# Side-chain substitutions at an antibody interface with low calcium response locus protein R

The target is low calcium response locus protein R from Pseudomonas: MKRDPISEWFEQHGYEVRAHFLRKTGIQLGWRFVDSGCEVAWRCEGQRVWIVMFRRLDTRLGLANPFAALYVLAEAARSVLPAPAWLYGNVQVLADSPLAGARLGRFYQRWAGAREPQPGWFELDANRVCSLQDMRKRQKLDRA

The starting binder is an antibody Fv: VH: QITLKESGPTLVKPTQTLTLTCTVSGFSVAFRGVHWIRQPPGKALEWLGVIKRGDKTDYNAAFMSRLTITKDNSKNQVVLTMNNMDPVDTATYYCARFPTAASPTSYWGQGTLVTVSS VL: DIQMTQSPSSLSASVGDRVTITCKASQDVEHDLAWYQQKPGKAPKLLIYDAFSRVTGVPDRFSGSGYGTDFTFTISSLQPEDIATYFCQQELLRPYTFGQGTKLEIK

A model of the two together, with the target as the first chain:
Amino acid sequence: MKRDPISEWFEQHGYEVRAHFLRKTGIQLGWRFVDSGCEVAWRCEGQRVWIVMFRRLDTRLGLANPFAALYVLAEAARSVLPAPAWLYGNVQVLADSPLAGARLGRFYQRWAGAREPQPGWFELDANRVCSLQDMRKRQKLDRA
Amino acid sequence: QITLKESGPTLVKPTQTLTLTCTVSGFSVAFRGVHWIRQPPGKALEWLGVIKRGDKTDYNAAFMSRLTITKDNSKNQVVLTMNNMDPVDTATYYCARFPTAASPTSYWGQGTLVTVSS
Amino acid sequence: DIQMTQSPSSLSASVGDRVTITCKASQDVEHDLAWYQQKPGKAPKLLIYDAFSRVTGVPDRFSGSGYGTDFTFTISSLQPEDIATYFCQQELLRPYTFGQGTKLEIK
Repeated sequence: MKRDPISEWFEQHGYEVRAHFLRKTGIQLGWRFVDSGCEVAWRCEGQRVWIVMFRRLDTRLGLANPFAALYVLAEAARSVLPAPAWLYGNVQVLADSPLAGARLGRFYQRWAGAREPQPGWFELDANRVCSLQDMRKRQKLDRA
Repeated sequence: QITLKESGPTLVKPTQTLTLTCTVSGFSVAFRGVHWIRQPPGKALEWLGVIKRGDKTDYNAAFMSRLTITKDNSKNQVVLTMNNMDPVDTATYYCARFPTAASPTSYWGQGTLVTVSS
Repeated sequence: DIQMTQSPSSLSASVGDRVTITCKASQDVEHDLAWYQQKPGKAPKLLIYDAFSRVTGVPDRFSGSGYGTDFTFTISSLQPEDIATYFCQQELLRPYTFGQGTKLEIK
């Protein structure tokens, strides 16, 4: 599989990117990175980024920000893809992720542009995801 | 051409602090992670930690109470500091860059012997 | 931490033999398994990454296979220059961990 612009962006920004394979095969589905105990895999499809997998690898450590990996992927997508850039996937990927439960509900609600283009699938505007991260950073500074 | 080279060899006494410098050429330590790994004589390699972009670090919990990894981007150097050395810490110490999608191989320094003895 | 266990610890074979070394991980490491060659007094040299991908320039007699917890490294026809210690490493979860090594000798 050819490297995509998102994997190039990650490596330029000091993230270690690996190939992501279909289980028990040598068939490459896309690319992935691991950071702070979370693993995210993606496949770039024009203006859309398929989130193939998003899971917690190290359950011994609590996650200070379970959205951190998603924010990084959204930043990459909006930086290198034609606007509008979308993150999409099966809702089961989110349900199995560090974002599951009440956290997922609040995150989905905050993304007013989130939509379900077919049953069991979600689609998120990468630019809006990044804007939510920026708002949270400002709120933390203002509370000080 | 990518090279990494550890300072030393080094003899330290028990309880003293080890300081090793990895000098890197062929890539910027500002943007790529540099790992430290050691190998006690006749034993398996042990991963110690990494320093990444933005001075972010990740340490092996077994060493984290006495281990610090820092870097100087202007000199393209990475520094290992390990406190309270013990004779069991006698090993060859390596700095390395691990594989990425853009560079699917690893690069290791030649290694430096650290001997901890009275 | 993920424990990596190799088998056998040492192996003696003749030039031209097929050599097989196995590596077991204490938990699923997907395809994040590397194989290294280390000669005495030298740094490790990466041969195989992603369980089955050969580093550019590594001879095609070296190969790897496996997924999850069970991995195999093979030298299809042993050459005299292949005398070394071989070990696996998982790269999924930090701390990265290494097998204890298999010392390969010529009969």

The modelled site spans helix, strand and loop residues. The heavy chain lies against target E11 to V17 and W31. The light chain covers target R18, F21 to G26, R32 and the stretch from R55 to R60.

Residues are numbered sequentially along each chain. All structures and binding effects are computational predictions, and none is measured. Each mutant is built on and compared with the reference, the best design so far, which is initially the starting Fv.

## CDR-L2, CDR-L3 and CDR-H1

Light-chain F52L greatly reduces predicted binding. In the reference, this CDR-L2 phenylalanine rests against target F21 and G26. Leucine is also hydrophobic, but a flat ring may better suit a surface formed by an aromatic side chain and a glycine backbone. The mutant has no reliably modelled binding mode, so its contacts are unknown.

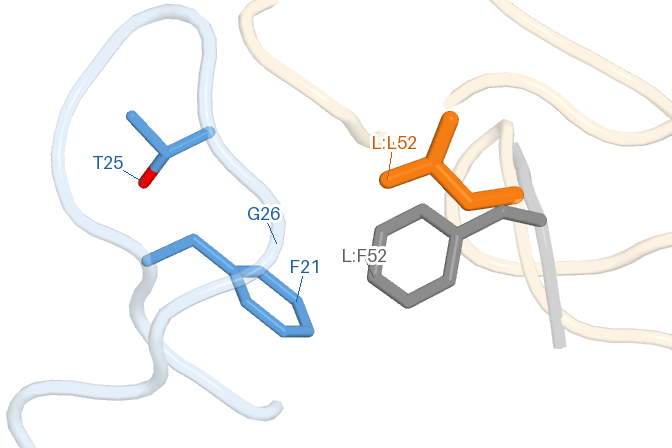
Light-chain F52L near target F21, T25 and G26, with the old side chain in gray, the new one in orange and target residues in blue. In every panel, a dashed line is a polar contact in that particular model; the description keeps to bonds found in a majority of the models.

Heavy-chain P99D with light-chain F52Q is predicted to destabilize the complex. The CDR-H3 proline has no persistent target contact, while glutamine puts a polar amide in place of the ring beside target F21. Loss of that ring is a plausible cause, but the mutant's placement is uncertain and the substitutions cannot be separated.

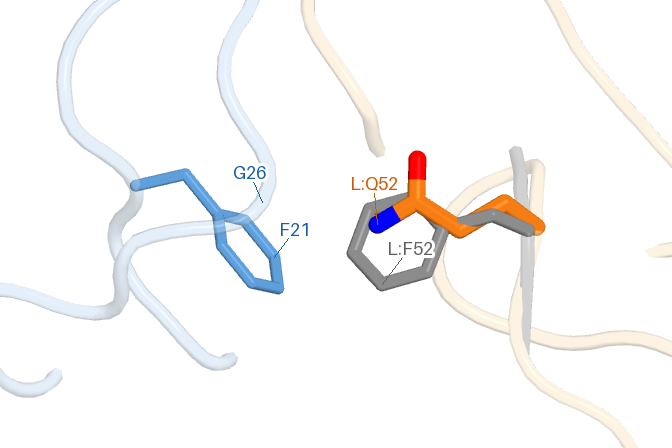
Light-chain F52Q beside target F21 and G26.

With light-chain L93V, predicted binding is essentially unchanged. The shorter CDR-L3 side chain meets target T59 instead of L57 and D58, and light-chain D32 loses its salt bridge to target R18. The rearrangement appears tolerated, and the reference stays the same.

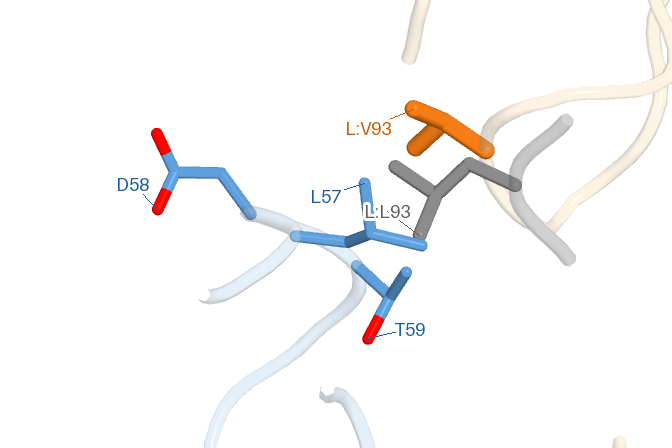
Light-chain L93V with target L57, D58 and T59.

Heavy-chain R32I has little effect on predicted binding. The CDR-H1 arginine donates a hydrogen bond to the backbone of target E11, whereas isoleucine makes no lasting contact. That bond therefore seems dispensable.

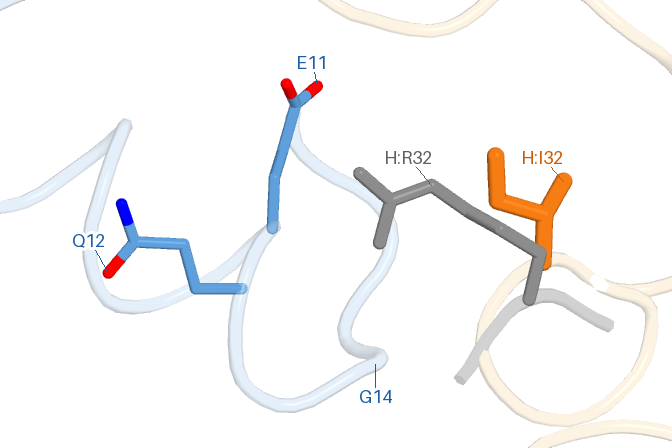
Heavy-chain R32I near target E11, Q12 and G14.

Combining heavy-chain F31Y with light-chain F52S sharply reduces predicted binding. Heavy-chain F31 only grazes target Q12 and G14, while serine removes the light-chain ring from target F21 and G26. No dependable pose emerges. The result fits a need for the ring, although the tyrosine may also contribute.

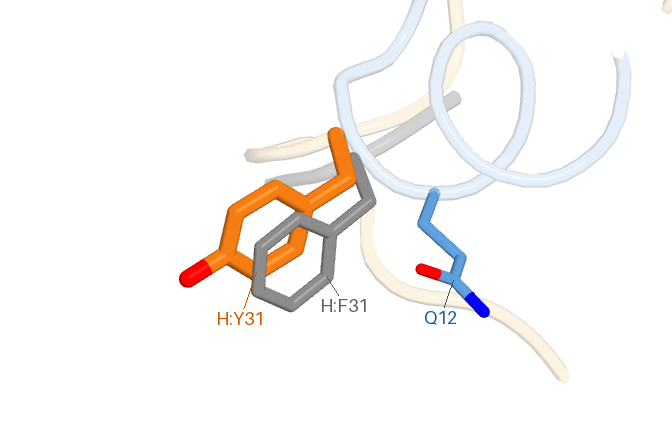
Heavy-chain F31Y beside target Q12.

## The surface around target E16, R18 and F21

Light-chain D32N improves predicted binding, and this mutant becomes the reference. The CDR-L1 aspartate forms salt bridges with target R18 and R32; asparagine instead hydrogen-bonds to target R32. Heavy-chain R53 also gains a bond to the backbone of target Q12. Because light-chain D50 and E91 already pair with target R18, a neutral amide may ease crowding of negative charge while preserving a polar contact.

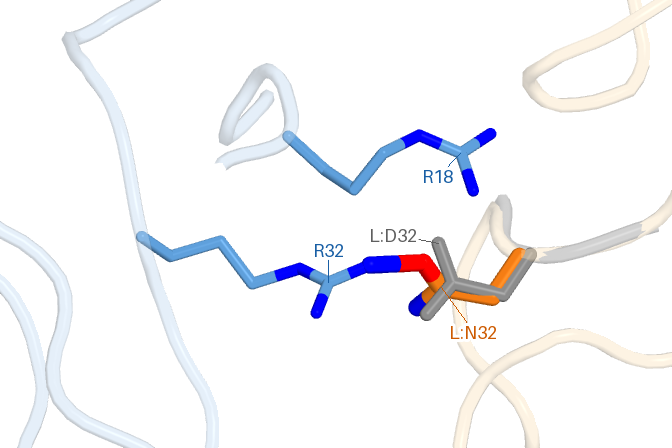
Light-chain D32N with target R18 and R32.

Light-chain Y49F/F52Y/L93M is predicted to destabilize the complex. Framework position 49 barely reaches target R18 with either ring. Tyrosine 52 stays against target G26 and bonds to the T25 backbone, but no longer packs with F21. Methionine 93 adds target L57 to the existing D58 contact. Elsewhere, heavy-chain A102 trades its backbone hydrogen bond to target E11 for packing. The lost aromatic contact may matter, though no substitution is isolated.

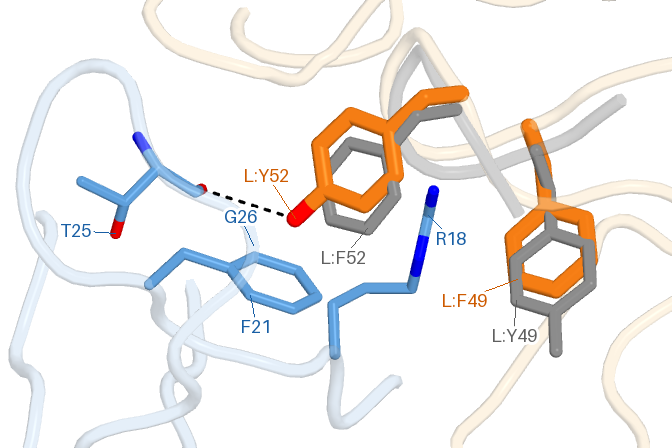
Light-chain Y49F/F52Y near target R18, F21, T25 and G26.

Heavy-chain H35S/R53S with light-chain Y96F leaves predicted binding about the same. Heavy-chain position 35 and light-chain position 96 both lose hydrogen bonds to target E16. In CDR-H2, serine 53 gives up the bond to the target Q12 backbone and only skims H13 and G14. The contacts do not explain why these losses cost so little.

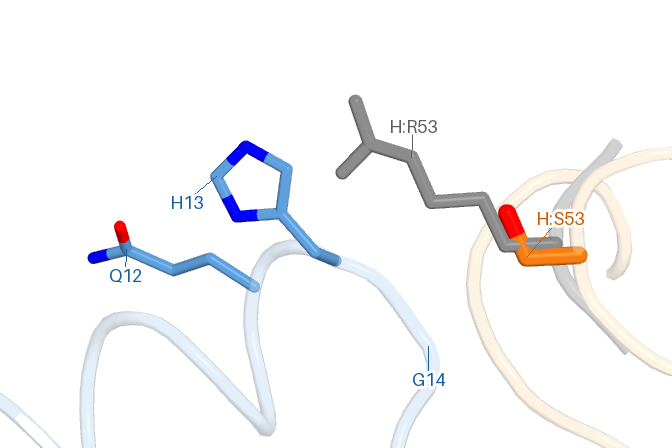
Heavy-chain R53S near target Q12, H13 and G14.

Heavy-chain G33S with light-chain E91D is predicted to stabilize the complex, and both substitutions are carried forward. Where glycine has no stable contact, the CDR-H1 serine bonds to target E16 through its backbone and hydroxyl. The shorter CDR-L3 acid keeps the salt bridge to target R18. Heavy-chain R53 shifts from target Q12 and H13 to Y15 and D35, while heavy-chain A101 loses a backbone bond to target E11. The gain could arise from either substitution, directly or through this rearrangement.

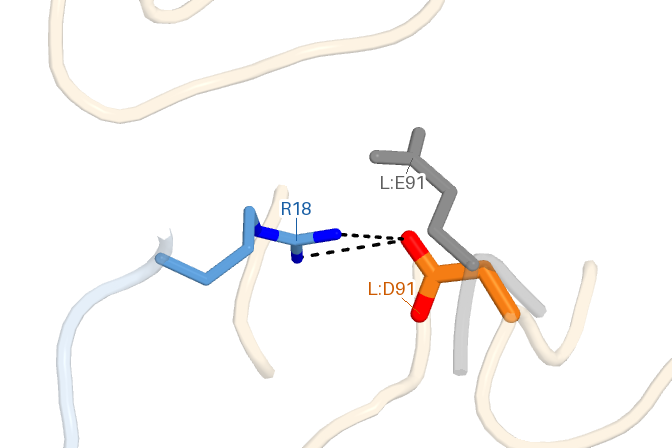
Light-chain E91D beside target R18.

## CDR-H2 and CDR-H3

Predicted binding is reduced by heavy-chain R53Q with light-chain L93I. In the reference, the arginine lies against target G14 and Y15, hydrogen-bonds to Y15 and forms a salt bridge with D35. The shorter, neutral glutamine retains only the G14 contact. Isoleucine keeps target L57 but loses D58, so either change could contribute.

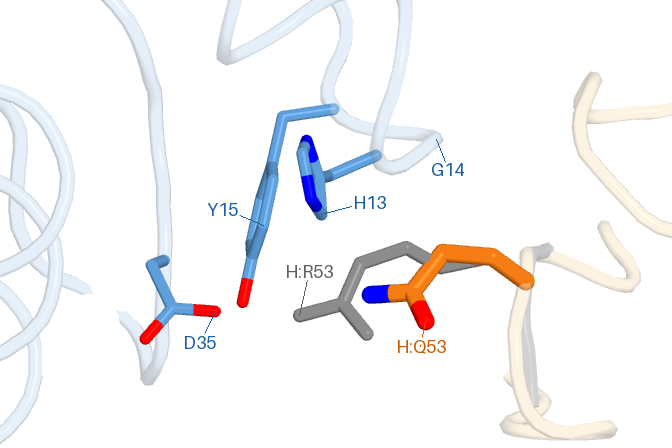
Heavy-chain R53Q with target H13, G14, Y15 and D35.

Heavy-chain A101P/A102S with light-chain N32L is predicted to destabilize the complex strongly. Proline fits against target R3, E11, V17 and W31, but it has no amide hydrogen, and alanine's backbone pairing with V17 disappears. Serine adds a hydrogen bond to target E11 and a contact with R3. Leucine cannot reproduce asparagine's bond to target R32. New salt bridges form elsewhere, yet the lost hydrogen bonds, or proline's constraint on CDR-H3, may outweigh them.

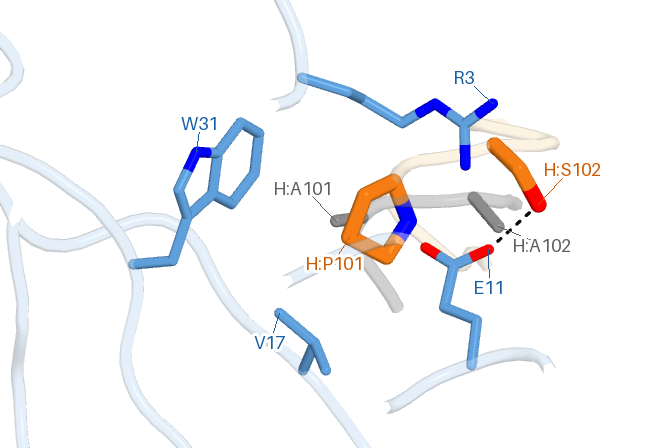
Heavy-chain A101P/A102S with target R3, E11, V17 and W31.

Heavy-chain R53I reduces predicted binding. Isoleucine sits against target H13 and G14, without the Y15 and D35 interactions, and several hydrogen bonds shift around target E11 and E16. This single substitution suggests that arginine's reach and charge are useful here. The earlier tolerance of serine, alongside other changes, occurs in a reference whose arginine does not engage target Y15 or D35.

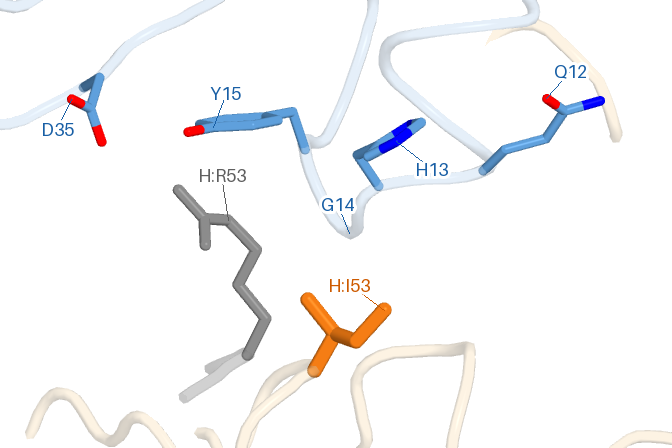
Heavy-chain R53I near target Q12 to Y15 and D35.

## CDR-L3 and the heavy-chain periphery

Predicted binding is roughly unchanged by light-chain L92Y. Leucine only brushes target R55 and L57 in this reference, and the larger tyrosine packs against both. The extra contact brings no evident benefit, so leucine is retained.

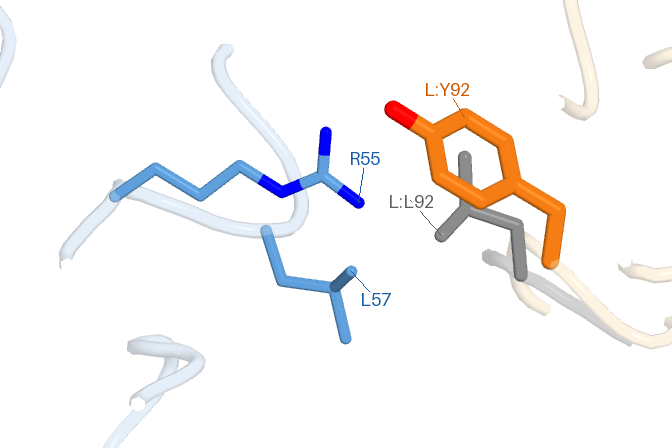
Light-chain L92Y beside target R55 and L57.

Heavy-chain F31I/G54E with light-chain Y96W improves predicted binding and gives a new reference. Isoleucine replaces phenylalanine's packing against target G14 with glancing contacts at E11, Q12 and G14. Neither of the other positions contacts the target consistently, before or after. Heavy-chain T100 and A101 gain hydrogen bonds to target E11, and A101 meets target R3, while heavy-chain R32 and S33 lose bonds involving backbone atoms. Better seating of CDR-H3 is possible, but the direct contacts do not explain the gain.

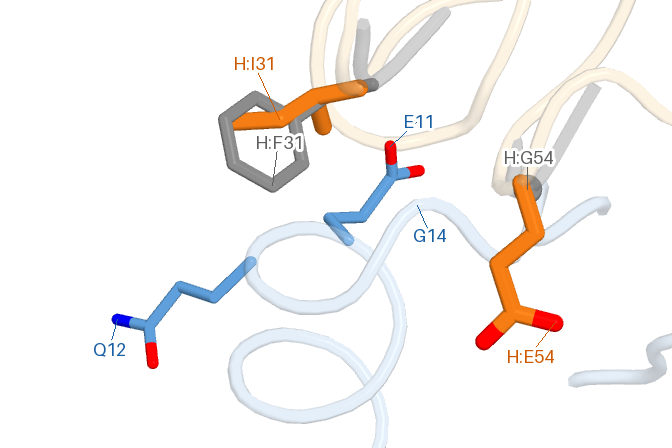
Heavy-chain F31I/G54E near target E11, Q12 and G14.

Light-chain D91L is predicted to destabilize the complex. The salt bridge to target R18 gives way to a hydrogen bond from the leucine backbone, and light-chain N32 also bonds to that arginine. These neutral partners apparently cannot replace the negative charge.

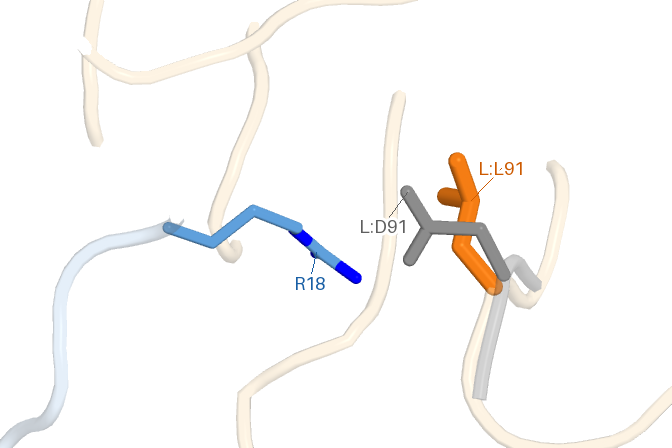
Light-chain D91L beside target R18.

Light-chain L92I makes no appreciable difference to predicted binding. Both isomers rest on target L57. Together with the tyrosine mutant, this suggests that the position accepts varied hydrophobic shapes.

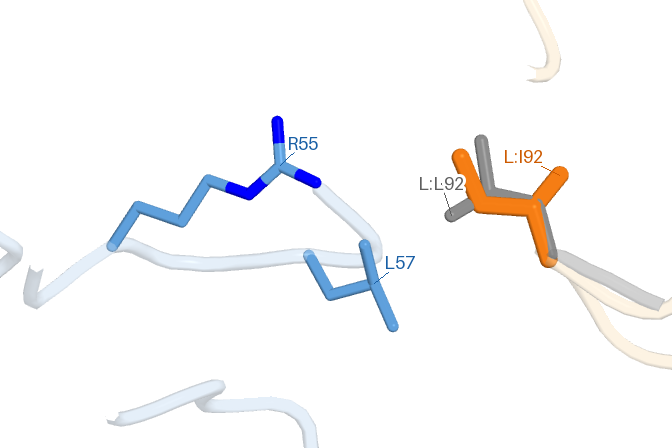
Light-chain L92I with target R55 and L57.

For heavy-chain S33D with light-chain R94K, predicted binding stays level with the reference. Aspartate replaces serine's side-chain bond to target E16 with a backbone bond and packing, while bringing like charges together. Lysine loses the bond from the arginine's backbone to target R60 and only grazes D58 and R60. Either the lost bonds matter little or new contacts, such as those between heavy-chain R32 and target E11, compensate.

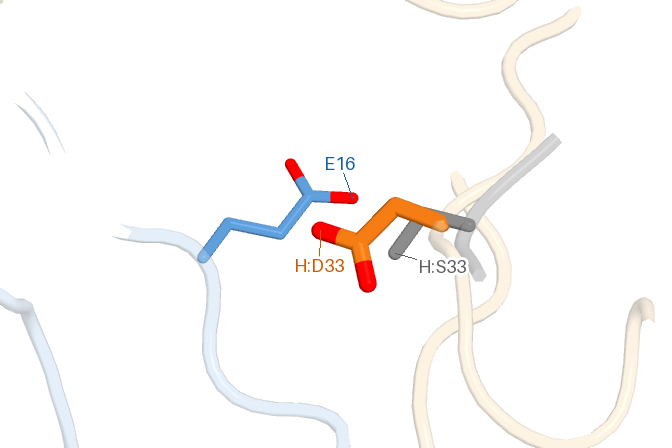
Heavy-chain S33D beside target E16.

## The interface as a whole

The best design carries heavy-chain F31I/G33S/G54E and light-chain D32N/E91D/Y96W. Its predicted binding is greatly improved over the start, and its interface is modelled with confidence.

Its sequence is: VH: QITLKESGPTLVKPTQTLTLTCTVSGFSVAIRSVHWIRQPPGKALEWLGVIKREDKTDYNAAFMSRLTITKDNSKNQVVLTMNNMDPVDTATYYCARFPTAASPTSYWGQGTLVTVSS VL: DIQMTQSPSSLSASVGDRVTITCKASQDVEHNLAWYQQKPGKAPKLLIYDAFSRVTGVPDRFSGSGYGTDFTFTISSLQPEDIATYFCQQDLLRPWTFGQGTKLEIK

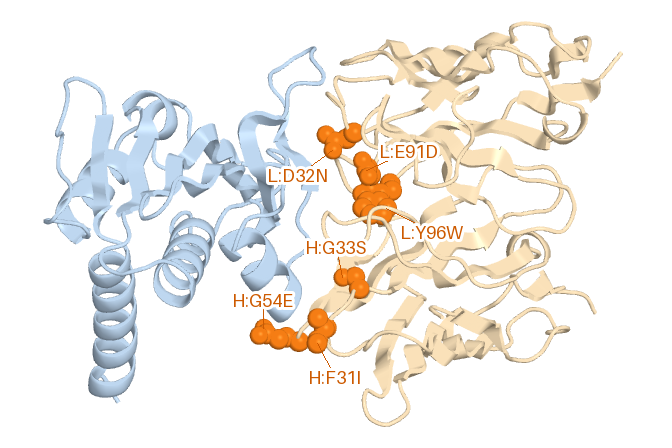
The final complex, with the target in pale blue, the binder in pale orange and side chains that differ from the start as orange spheres.

On the light chain, the predictions favor phenylalanine at position 52, against target F21 and G26. Every mutant replacing it fares worse, although only leucine is tested alone. Near target R18 and R32, they favor an acid at light-chain position 91 and a neutral amide at 32, alongside the untested light-chain D50.

On the heavy chain, they favor arginine at 53 where it can reach target Y15 and D35. The best design also retains the small heavy-chain residues T100, A101 and A102, which bond to target E11 and V17. Heavy-chain I31, S33 and E54 and light-chain W96 are supported only in combinations.

Heavy-chain position 32 and light-chain positions 92 and 93 tolerate the single hydrophobic substitutions tried. The predictions argue against removing the light-chain F52 ring or replacing the charge at light-chain 91 or heavy-chain 53 with an aliphatic side chain. They also disfavor the combination of heavy-chain A101P/A102S and light-chain N32L, despite the contacts it adds.